The target was a bacterial anti-sigma factor antagonist.

Target sequence: MNVQERTYDDIVLIKLDIDRATIKDAEQLKKIFYAKIEQGFKKVIIDLSKVDFIDSTFLGVLVSALKRTINQGGDLKLVGLRQNVRAMFELTRLHRVFEVYTDNNSAINSFK

Starting minibinder sequence: MTKLEKAQDKALRLLILYLRIDDKKVGGEEGQKAIDNLFNKILYLWVLPIIYLQEEEERRRNQ

Modelled complex:
Amino acid sequence: MNVQERTYDDIVLIKLDIDRATIKDAEQLKKIFYAKIEQGFKKVIIDLSKVDFIDSTFLGVLVSALKRTINQGGDLKLVGLRQNVRAMFELTRLHRVFEVYTDNNSAINSFK
Amino acid sequence: MTKLEKAQDKALRLLILYLRIDDKKVGGEEGQKAIDNLFNKILYLWVLPIIYLQEEEERRRNQ
Repeated sequence: MNVQERTYDDIVLIKLDIDRATIKDAEQLKKIFYAKIEQGFKKVIIDLSKVDFIDSTFLGVLVSALKRTINQGGDLKLVGLRQNVRAMFELTRLHRVFEVYTDNNSAINSFK
Repeated sequence: MTKLEKAQDKALRLLILYLRIDDKKVGGEEGQKAIDNLFNKILYLWVLPIIYLQEEEERRRNQ
């Protein structure tokens, strides 16, 4: 899975440079996320702007990451829900629990 | 409520319950892993039926 990581002060942005996010990608994202939590990051942005499909395993990783981040007093926010992914979030009601932004700057500024 | 709406409501309620579980009170890292794994399995089992129910509803509307 191609992943781009950037940091903005105490915010880590993890961009998934993939078209379809499935079980193998879910396992890799989980490892990357927990490494960032161990490094002390509490403000996480996951950029899905290139992702056109996710499966339920990947969706579960996103939810578990949100839970872990909230439990540590931080936040996890999403960027760029494309139509197919947004439909999955709406179908599962996950759009009610995640903060979703259209671009990275908006998500970064939401922490300020 | 339709079958789809009932499934969506149940999934949301479980998600809220999951998010409220205090990681410090579930027996350390092993307990946290167990709760996360259980929730992921439940989410998987509920997402598939929700997608199926949405496809059934779309078929009815297109008839």

All structures were modeled, and every effect on binding is a computed estimate that no experiment has tested.

The first mutant changed the binder at L4D and Y18G in helix 1 and at L43F and I51R in helix 2. The starting design, which served as the baseline, had no reliable pose from which to read contacts. Predicted affinity fell. The mutant could not be placed reliably either, so contacts offered no explanation.

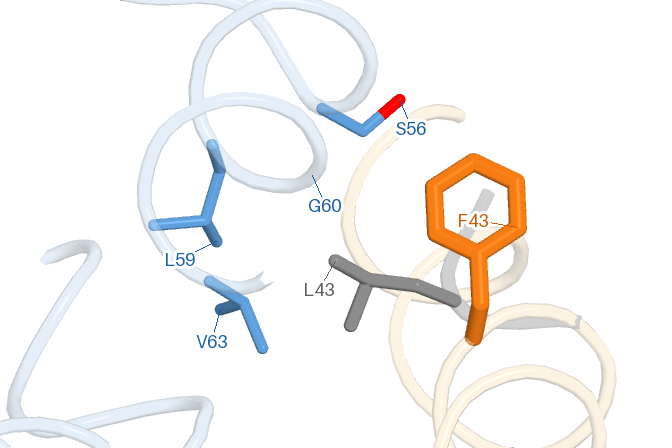
L43F is shown near target Ser56, Leu59, Gly60 and Val63, with the old side chain gray, the new one orange and target residues blue. These views use one predicted model apiece and draw its polar contacts as dashes; the text follows the consensus of the predictions, so the two can differ.

L15T replaced a helix 1 leucine, whose contacts were likewise unknown, with the smaller, more polar threonine. Predicted affinity rose sharply, and this mutant became the baseline. The binder now took a defined pose, with Thr15 against target Val97. Leucine may have been too bulky to let the helix settle there.

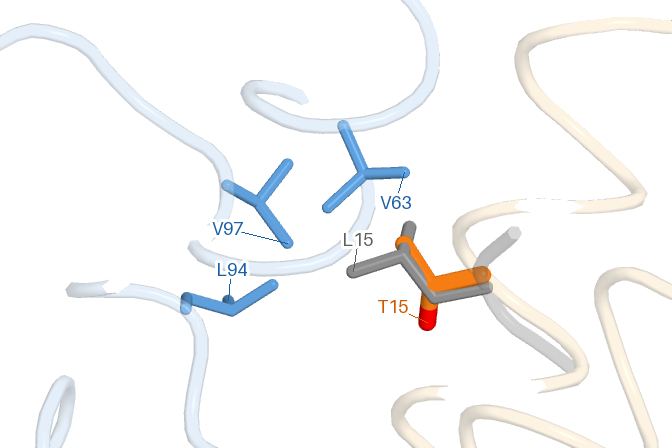
L15T is shown with target Val63, Leu94 and Val97.

L19M, I21Y and D22T altered the end of helix 1 and the adjoining loop. Binder Leu19 had rested on target Leu66 and Lys67, the Ile21 backbone had hydrogen-bonded to target Lys67 and Asn71, and Asp22 had grazed the same pair. The mutant came out far behind in the prediction. No dependable pose remained, perhaps because the fit around Lys67 was disturbed.

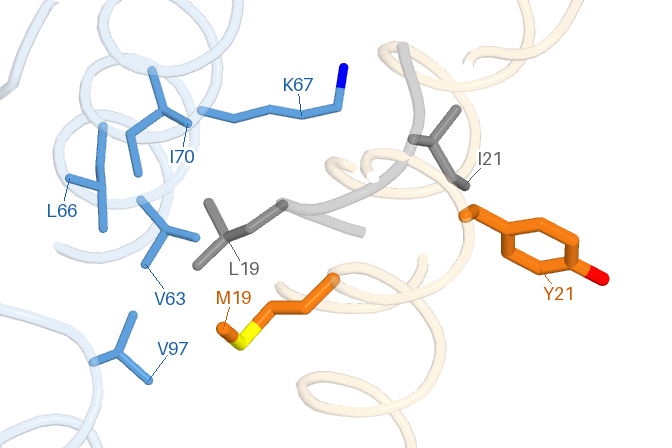
L19M and I21Y appear beside target Leu66, Lys67 and Ile70.

Q8L and L12F in helix 1 were combined with I35S in helix 2. Binder Gln8 had hydrogen-bonded to the target's Arg93 and Leu91 backbone, Leu12 had lain against target Arg93 and Arg96, and Ile35 had brushed target Lys67. Predicted affinity was essentially unchanged, and the baseline stayed. Leu8 packed against Leu91, Phe12 met target Arg93 and Val97, and binder Asp9 gained a salt bridge to Arg93. These contacts may have offset the lost hydrogen bonds.

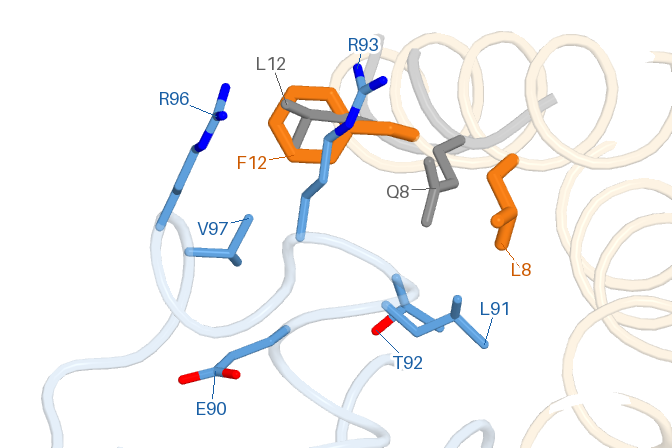
L12F and Q8L are drawn with target Leu91, Arg93 and Val97.

Q8W and L12D replaced the same two neighbors of target Arg93, alongside L43W and P49M in helix 2. Binder Leu43 had skimmed target Ser56 and Gly60, and Pro49 had sat on target Leu91. Predicted affinity decreased greatly. Both tryptophans hydrogen-bonded to the target backbone and Asp12 paired with target Arg96, but Met49 made only glancing contact and binder Thr15 left target Val97. The polar contacts apparently did not make up for the altered packing.

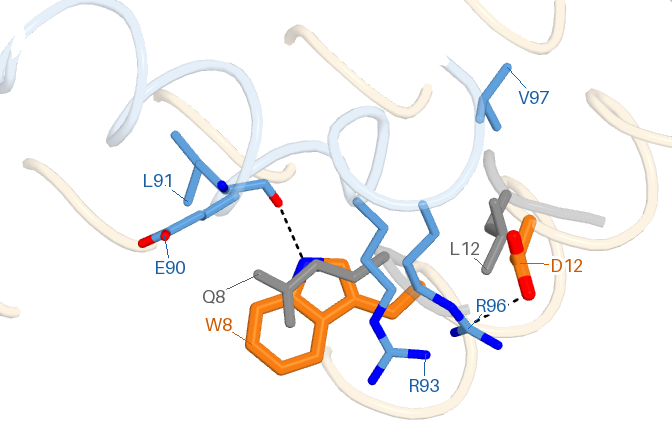
Q8W and L12D are shown with target Leu91, Arg93 and Arg96.

L53H changed a single helix 2 residue that had packed against target Leu91. The mutant came out behind in the prediction. His53 found no lasting partner, and the pose shifted, separating binder Phe39 from target Gly60. In this setting, the more polar histidine seemed a poor substitute in a contact between two leucines.

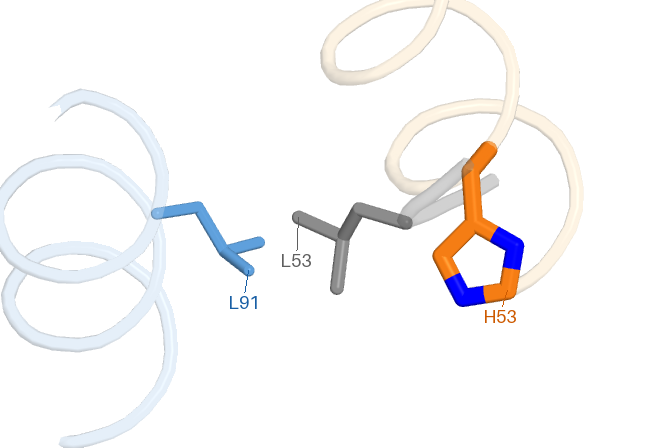
L53H appears beside target Leu91.

L12A, D23P, F39Y and P49K spanned both helices and the loop. Binder Leu12 had touched target Arg93 and Arg96, while Asp23 had made a salt bridge to target Lys67 and a backbone hydrogen bond to target Asn71. Phe39 and Pro49 had covered target Gly60 and Leu91, respectively. Predicted affinity increased, and all four changes entered the baseline. In a shifted pose, Ala12, Pro23 and Tyr39 met target Arg93, Asn71 and Val63, respectively, while Lys49 had no stable contact. Binder Thr15 moved to target Leu94, and binder Tyr18 gained a hydrogen bond to target Ser64. The reseating may explain the gain, which could not be assigned to one change.

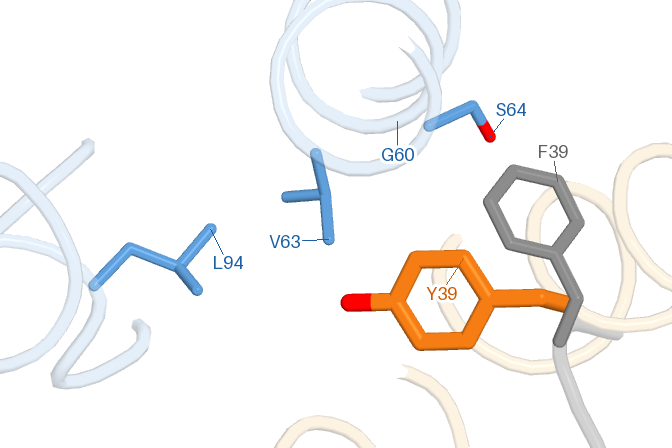
F39Y is drawn with target Gly60, Val63, Ser64 and Leu94.

Q8K, I16L, Q32W and I50Y came next. Binder Gln8 had hydrogen-bonded to target Leu91 and Arg93, Ile16 had grazed target Val97, and Gln32 and Ile50 had leaned on target Arg68 and Leu91, respectively. Predicted affinity fell steeply, and the pose became uncertain. A lysine beside the positively charged Arg93 could have contributed, as could crowding by the new aromatic rings.

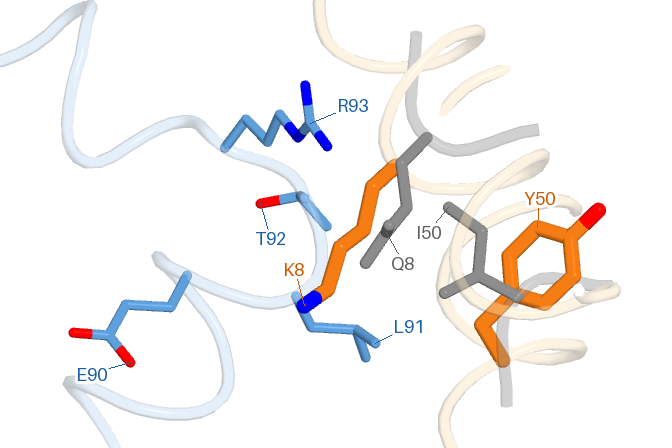
Q8K and I50Y are shown with target Glu90, Leu91 and Arg93.

L19V shortened the helix 1 side chain that had nestled among target Val63, Leu66 and Lys67. This change alone put the mutant far behind in the prediction. Val19 made only faint contacts, and binder Tyr18 and Ile21 lost their backbone hydrogen bonds to Lys67. Leucine's reach probably both filled the hydrophobic patch and positioned the neighboring backbone, which the shorter, beta-branched valine could not do.

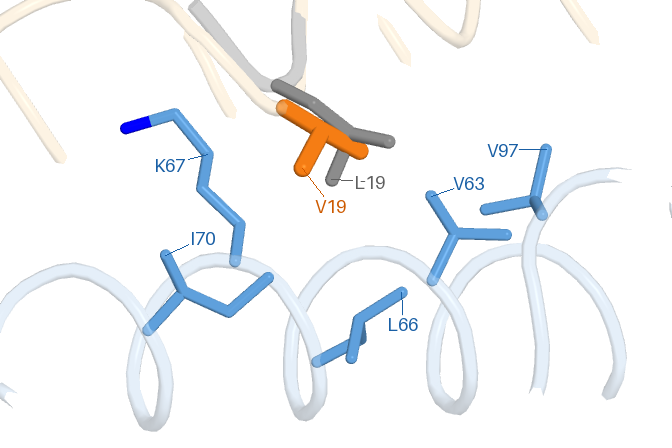
L19V appears among target Val63, Leu66 and Lys67.

In the mutant carrying A12L, T15I, P23D and L53H, the first three positions had contacted target Arg93, Leu94 and Asn71, respectively, while Leu53 had lacked a regular partner. A large decrease in predicted affinity followed. Ile15 reached target Leu94 and Val97, and Asp23 formed salt bridges with target Lys67 and Arg68. However, binder Glu29 lost its own bridge to Arg68, and binder Tyr18 its backbone bond to Lys67. Added bulk at positions 12 and 15 may have displaced helix 1.

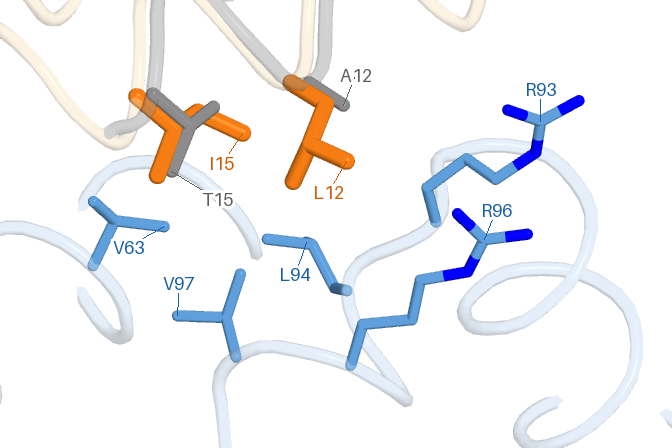
T15I and A12L are drawn with target Arg93, Leu94 and Val97.

K49V replaced a helix 2 lysine that had no persistent contact with the target. Predicted affinity fell markedly. Val49 packed against target Leu91, and the pose shifted so that binder Tyr39 hydrogen-bonded to the backbone of target Gly60 and Val61. Meanwhile, binder Thr15 and Leu19 left target Leu94 and Val63, and binder Tyr18 lost its hydrogen bond to target Ser64. In this background, the gains on helix 2 seemed to cost too much on helix 1.

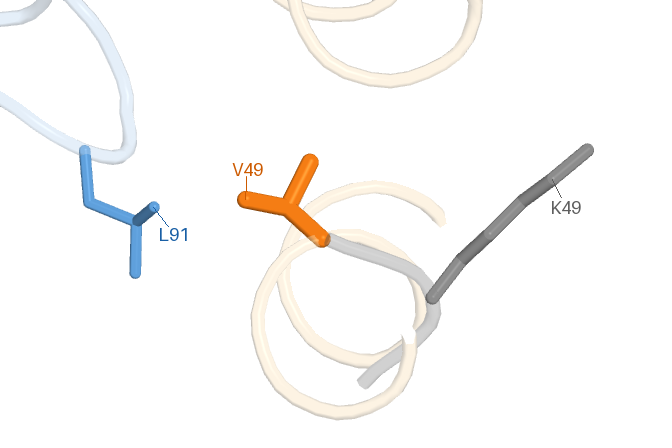
K49V is shown beside target Leu91.

A12L was then combined with E29S, D36L and I50T in helix 2. Binder Glu29 and Asp36 had both formed salt bridges with target Arg68, while Ala12 and Ile50 had touched target Arg93 and Leu91. The mutant finished far behind in the prediction. Leu12 and Thr50 kept those partners and Leu36 lay on target Ser64, but both bridges vanished, as did the bond from binder Gln8 to the Leu91 backbone. Depriving Arg68 of its acidic partners was a plausible cost.

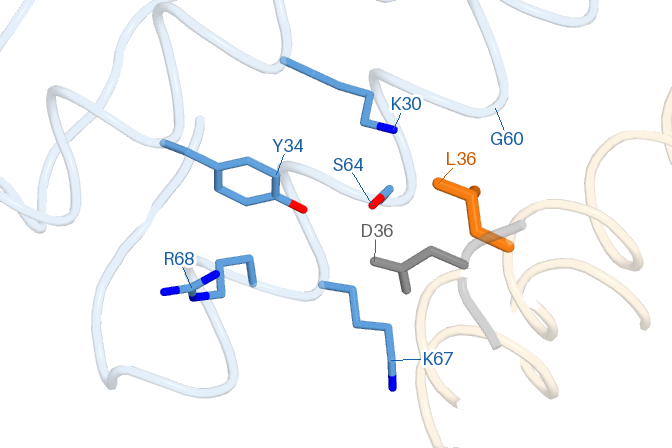
D36L appears with target Ser64, Lys67 and Arg68.

Another mutant carried A12L, P23D and L53H while keeping Thr15. Binder Ala12 and Pro23 had rested on target Arg93 and Asn71, and Leu53 had been unengaged. Predicted affinity decreased greatly, and no trustworthy pose emerged. These three changes were thus unfavorable even without T15I, possibly because this baseline left little room at position 12.

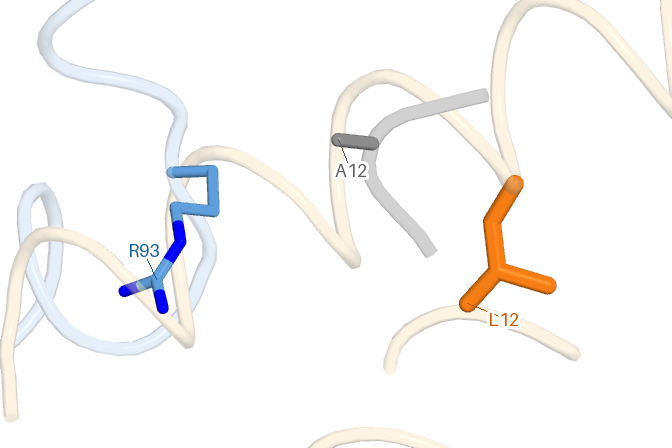
A12L is shown near target Arg93, with the mutant laid onto the baseline's pose.

Y18V and L19E were accompanied by Y44T in helix 2. Binder Tyr18 and Leu19 had together covered target Val63, Ser64, Leu66 and Lys67, whereas Tyr44 had only brushed target Ser56. Predicted affinity fell sharply. The binder could no longer be placed with confidence, probably because it had lost a broad aromatic surface and gained a charge facing a hydrophobic patch.

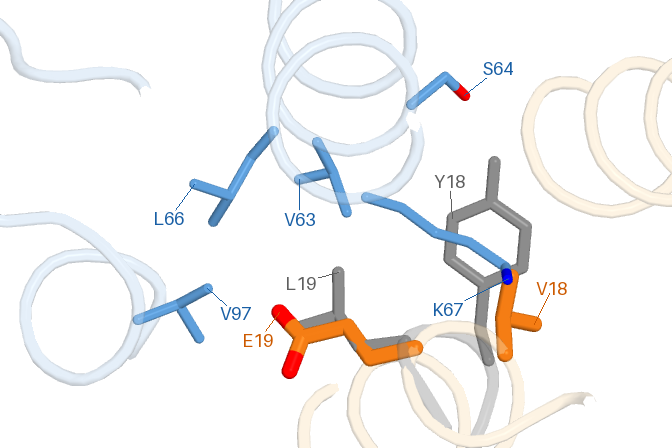
L19E and Y18V are drawn with target Val63, Ser64, Leu66 and Lys67.

Q8E, T15V, E29G and Y39W affected separate parts of the interface. Binder Gln8 had bonded to target Leu91 and Arg93, Glu29 had paired with target Arg68, and Thr15 and Tyr39 had packed against target Leu94 and Val63. In the prediction, this mutant came out far behind. Its pose was too uncertain to reveal a cause, although tryptophan's bulk and glycine's tendency to weaken helices were candidates.

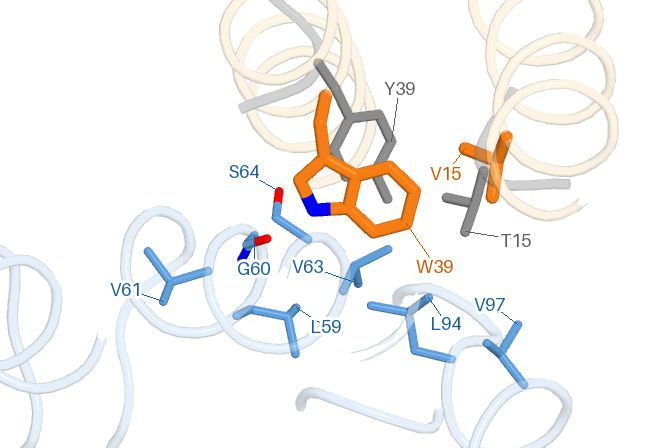
Y39W and T15V appear near target Gly60, Val63 and Leu94, with the mutant laid onto the baseline's pose.

Q32E, K33E, Y44K and W46F all lay in helix 2. Binder Gln32 and, more faintly, Lys33 had touched target Arg68, Tyr44 had skimmed target Ser56, and Trp46 had held no stable contact. Predicted affinity decreased steeply. None of the new residues engaged the target consistently, and a shift in pose cost binder Ala12, Tyr18 and Leu19 some of their contacts. Residues with little direct contact may therefore have helped to hold the binder's shape or orientation.

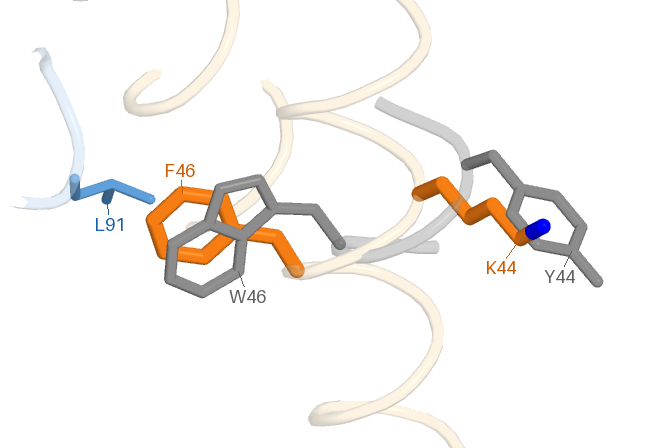
Y44K and W46F are shown with target Leu91, with the baseline binder laid onto the new pose.

Y18N, K33Y and D36N were made together. Binder Tyr18 had spanned target Val63, Ser64 and Lys67, Lys33 had grazed target Arg68, and Asp36 had formed a salt bridge with that arginine. There was a large fall in predicted affinity. Both asparagines hydrogen-bonded to Lys67, and Tyr33 just reached target Lys30. The new bonds were probably a poor exchange for aromatic packing and a charge pair.

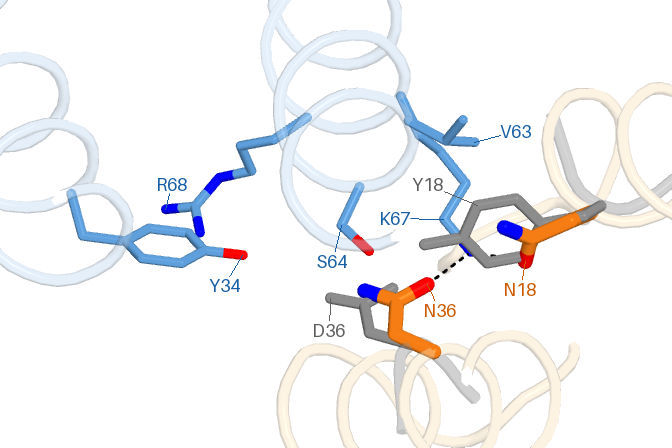
Y18N and D36N are drawn with target Val63, Ser64, Lys67 and Arg68.

A7V and R20Q in helix 1 were joined by Q32E and Y44K. Binder Ala7 had lacked a firm contact, Arg20 and Tyr44 had lightly touched target Lys67 and Ser56, and Gln32 had lain against target Arg68. The mutant came out behind in the prediction. Val7 and Gln20 were unengaged, Lys44 met Ser56, and Glu32 only grazed target Asn71. Binder Glu29 lost its salt bridge to Arg68, which may explain why an additional acid nearby brought no evident benefit.

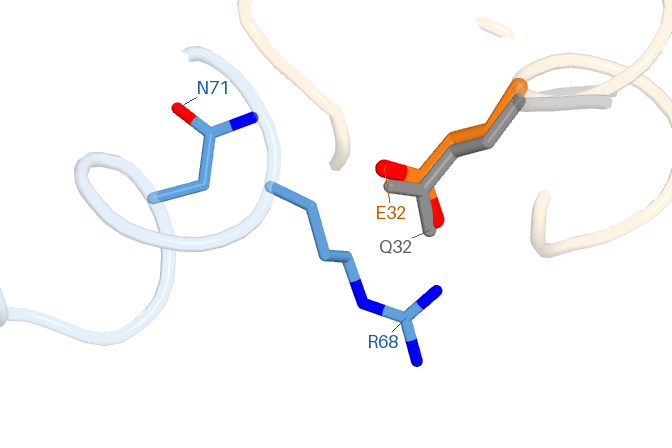
Q32E appears with target Arg68 and Asn71.

P23D, K49V and L53H changed the loop proline that had rested on target Asn71 and two helix 2 residues without lasting contacts. Predicted affinity rose, and the mutant became the baseline. Asp23 formed a salt bridge with target Lys67 and a backbone hydrogen bond with Asn71, while Val49 and His53 both packed against target Leu91. The pose shifted, bringing binder Tyr39 onto target Gly60 and binder Trp46 onto target Leu59. Helix 1 gave up contacts as it had with K49V alone, but the added loop and His53 interactions may now have repaid that loss. Each of these changes had appeared in unfavorable mutants, so their value seemed to depend on the combination.

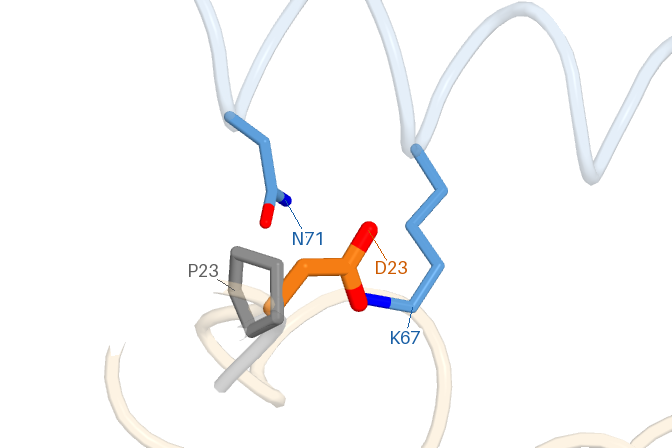
P23D is shown with target Lys67 and Asn71.

This mutant ranked best overall, with a confidently modeled interface and a predicted affinity far above that of the start. It differed from the start by L12A, L15T, F39Y, P49V and L53H, position 23 having returned to aspartate.

Final sequence: MTKLEKAQDKAARLTILYLRIDDKKVGGEEGQKAIDNLYNKILYLWVLVIIYHQEEEERRRNQ

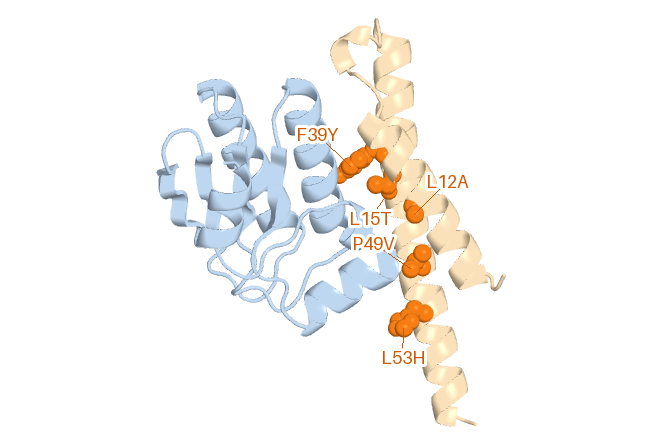
The final complex is shown with the target pale blue, the binder pale orange and side chains that differ from the start as orange spheres.

Against this target, the predictions favored hydrophobic packing bordered by polar contacts. On binder helix 1, that meant an aromatic Tyr18 and a full-length Leu19 over target Val63, Ser64, Leu66 and Lys67, with a polar Gln8, an acidic Asp9 and a small Ala12 around target Arg93. Threonine in place of leucine at binder position 15 gave the clearest single gain, although it was not among the final contacts. In the loop, the Ile21 backbone and an acidic Asp23 held target Lys67 and Asn71. On helix 2, Tyr39 hydrogen-bonded to the backbone of target Gly60 and Val61, and the broad ring of Trp46 covered target Leu59, Gly60, Val63, Thr92 and Leu94. Binder Ile50 supplied nonpolar packing against target Met88, while Val49 and His53 met target Leu91 and were favored only together with Asp23.

The predictions argued most directly against shortening binder Leu19. Mutants with several changes also cautioned against placing a charge there, removing the Tyr18 ring, enlarging Ala12 once it was in place, or stripping away the acids near target Arg68. New contacts were often insufficient when established ones were lost, so each side chain was best judged by how the whole binder sat on the target.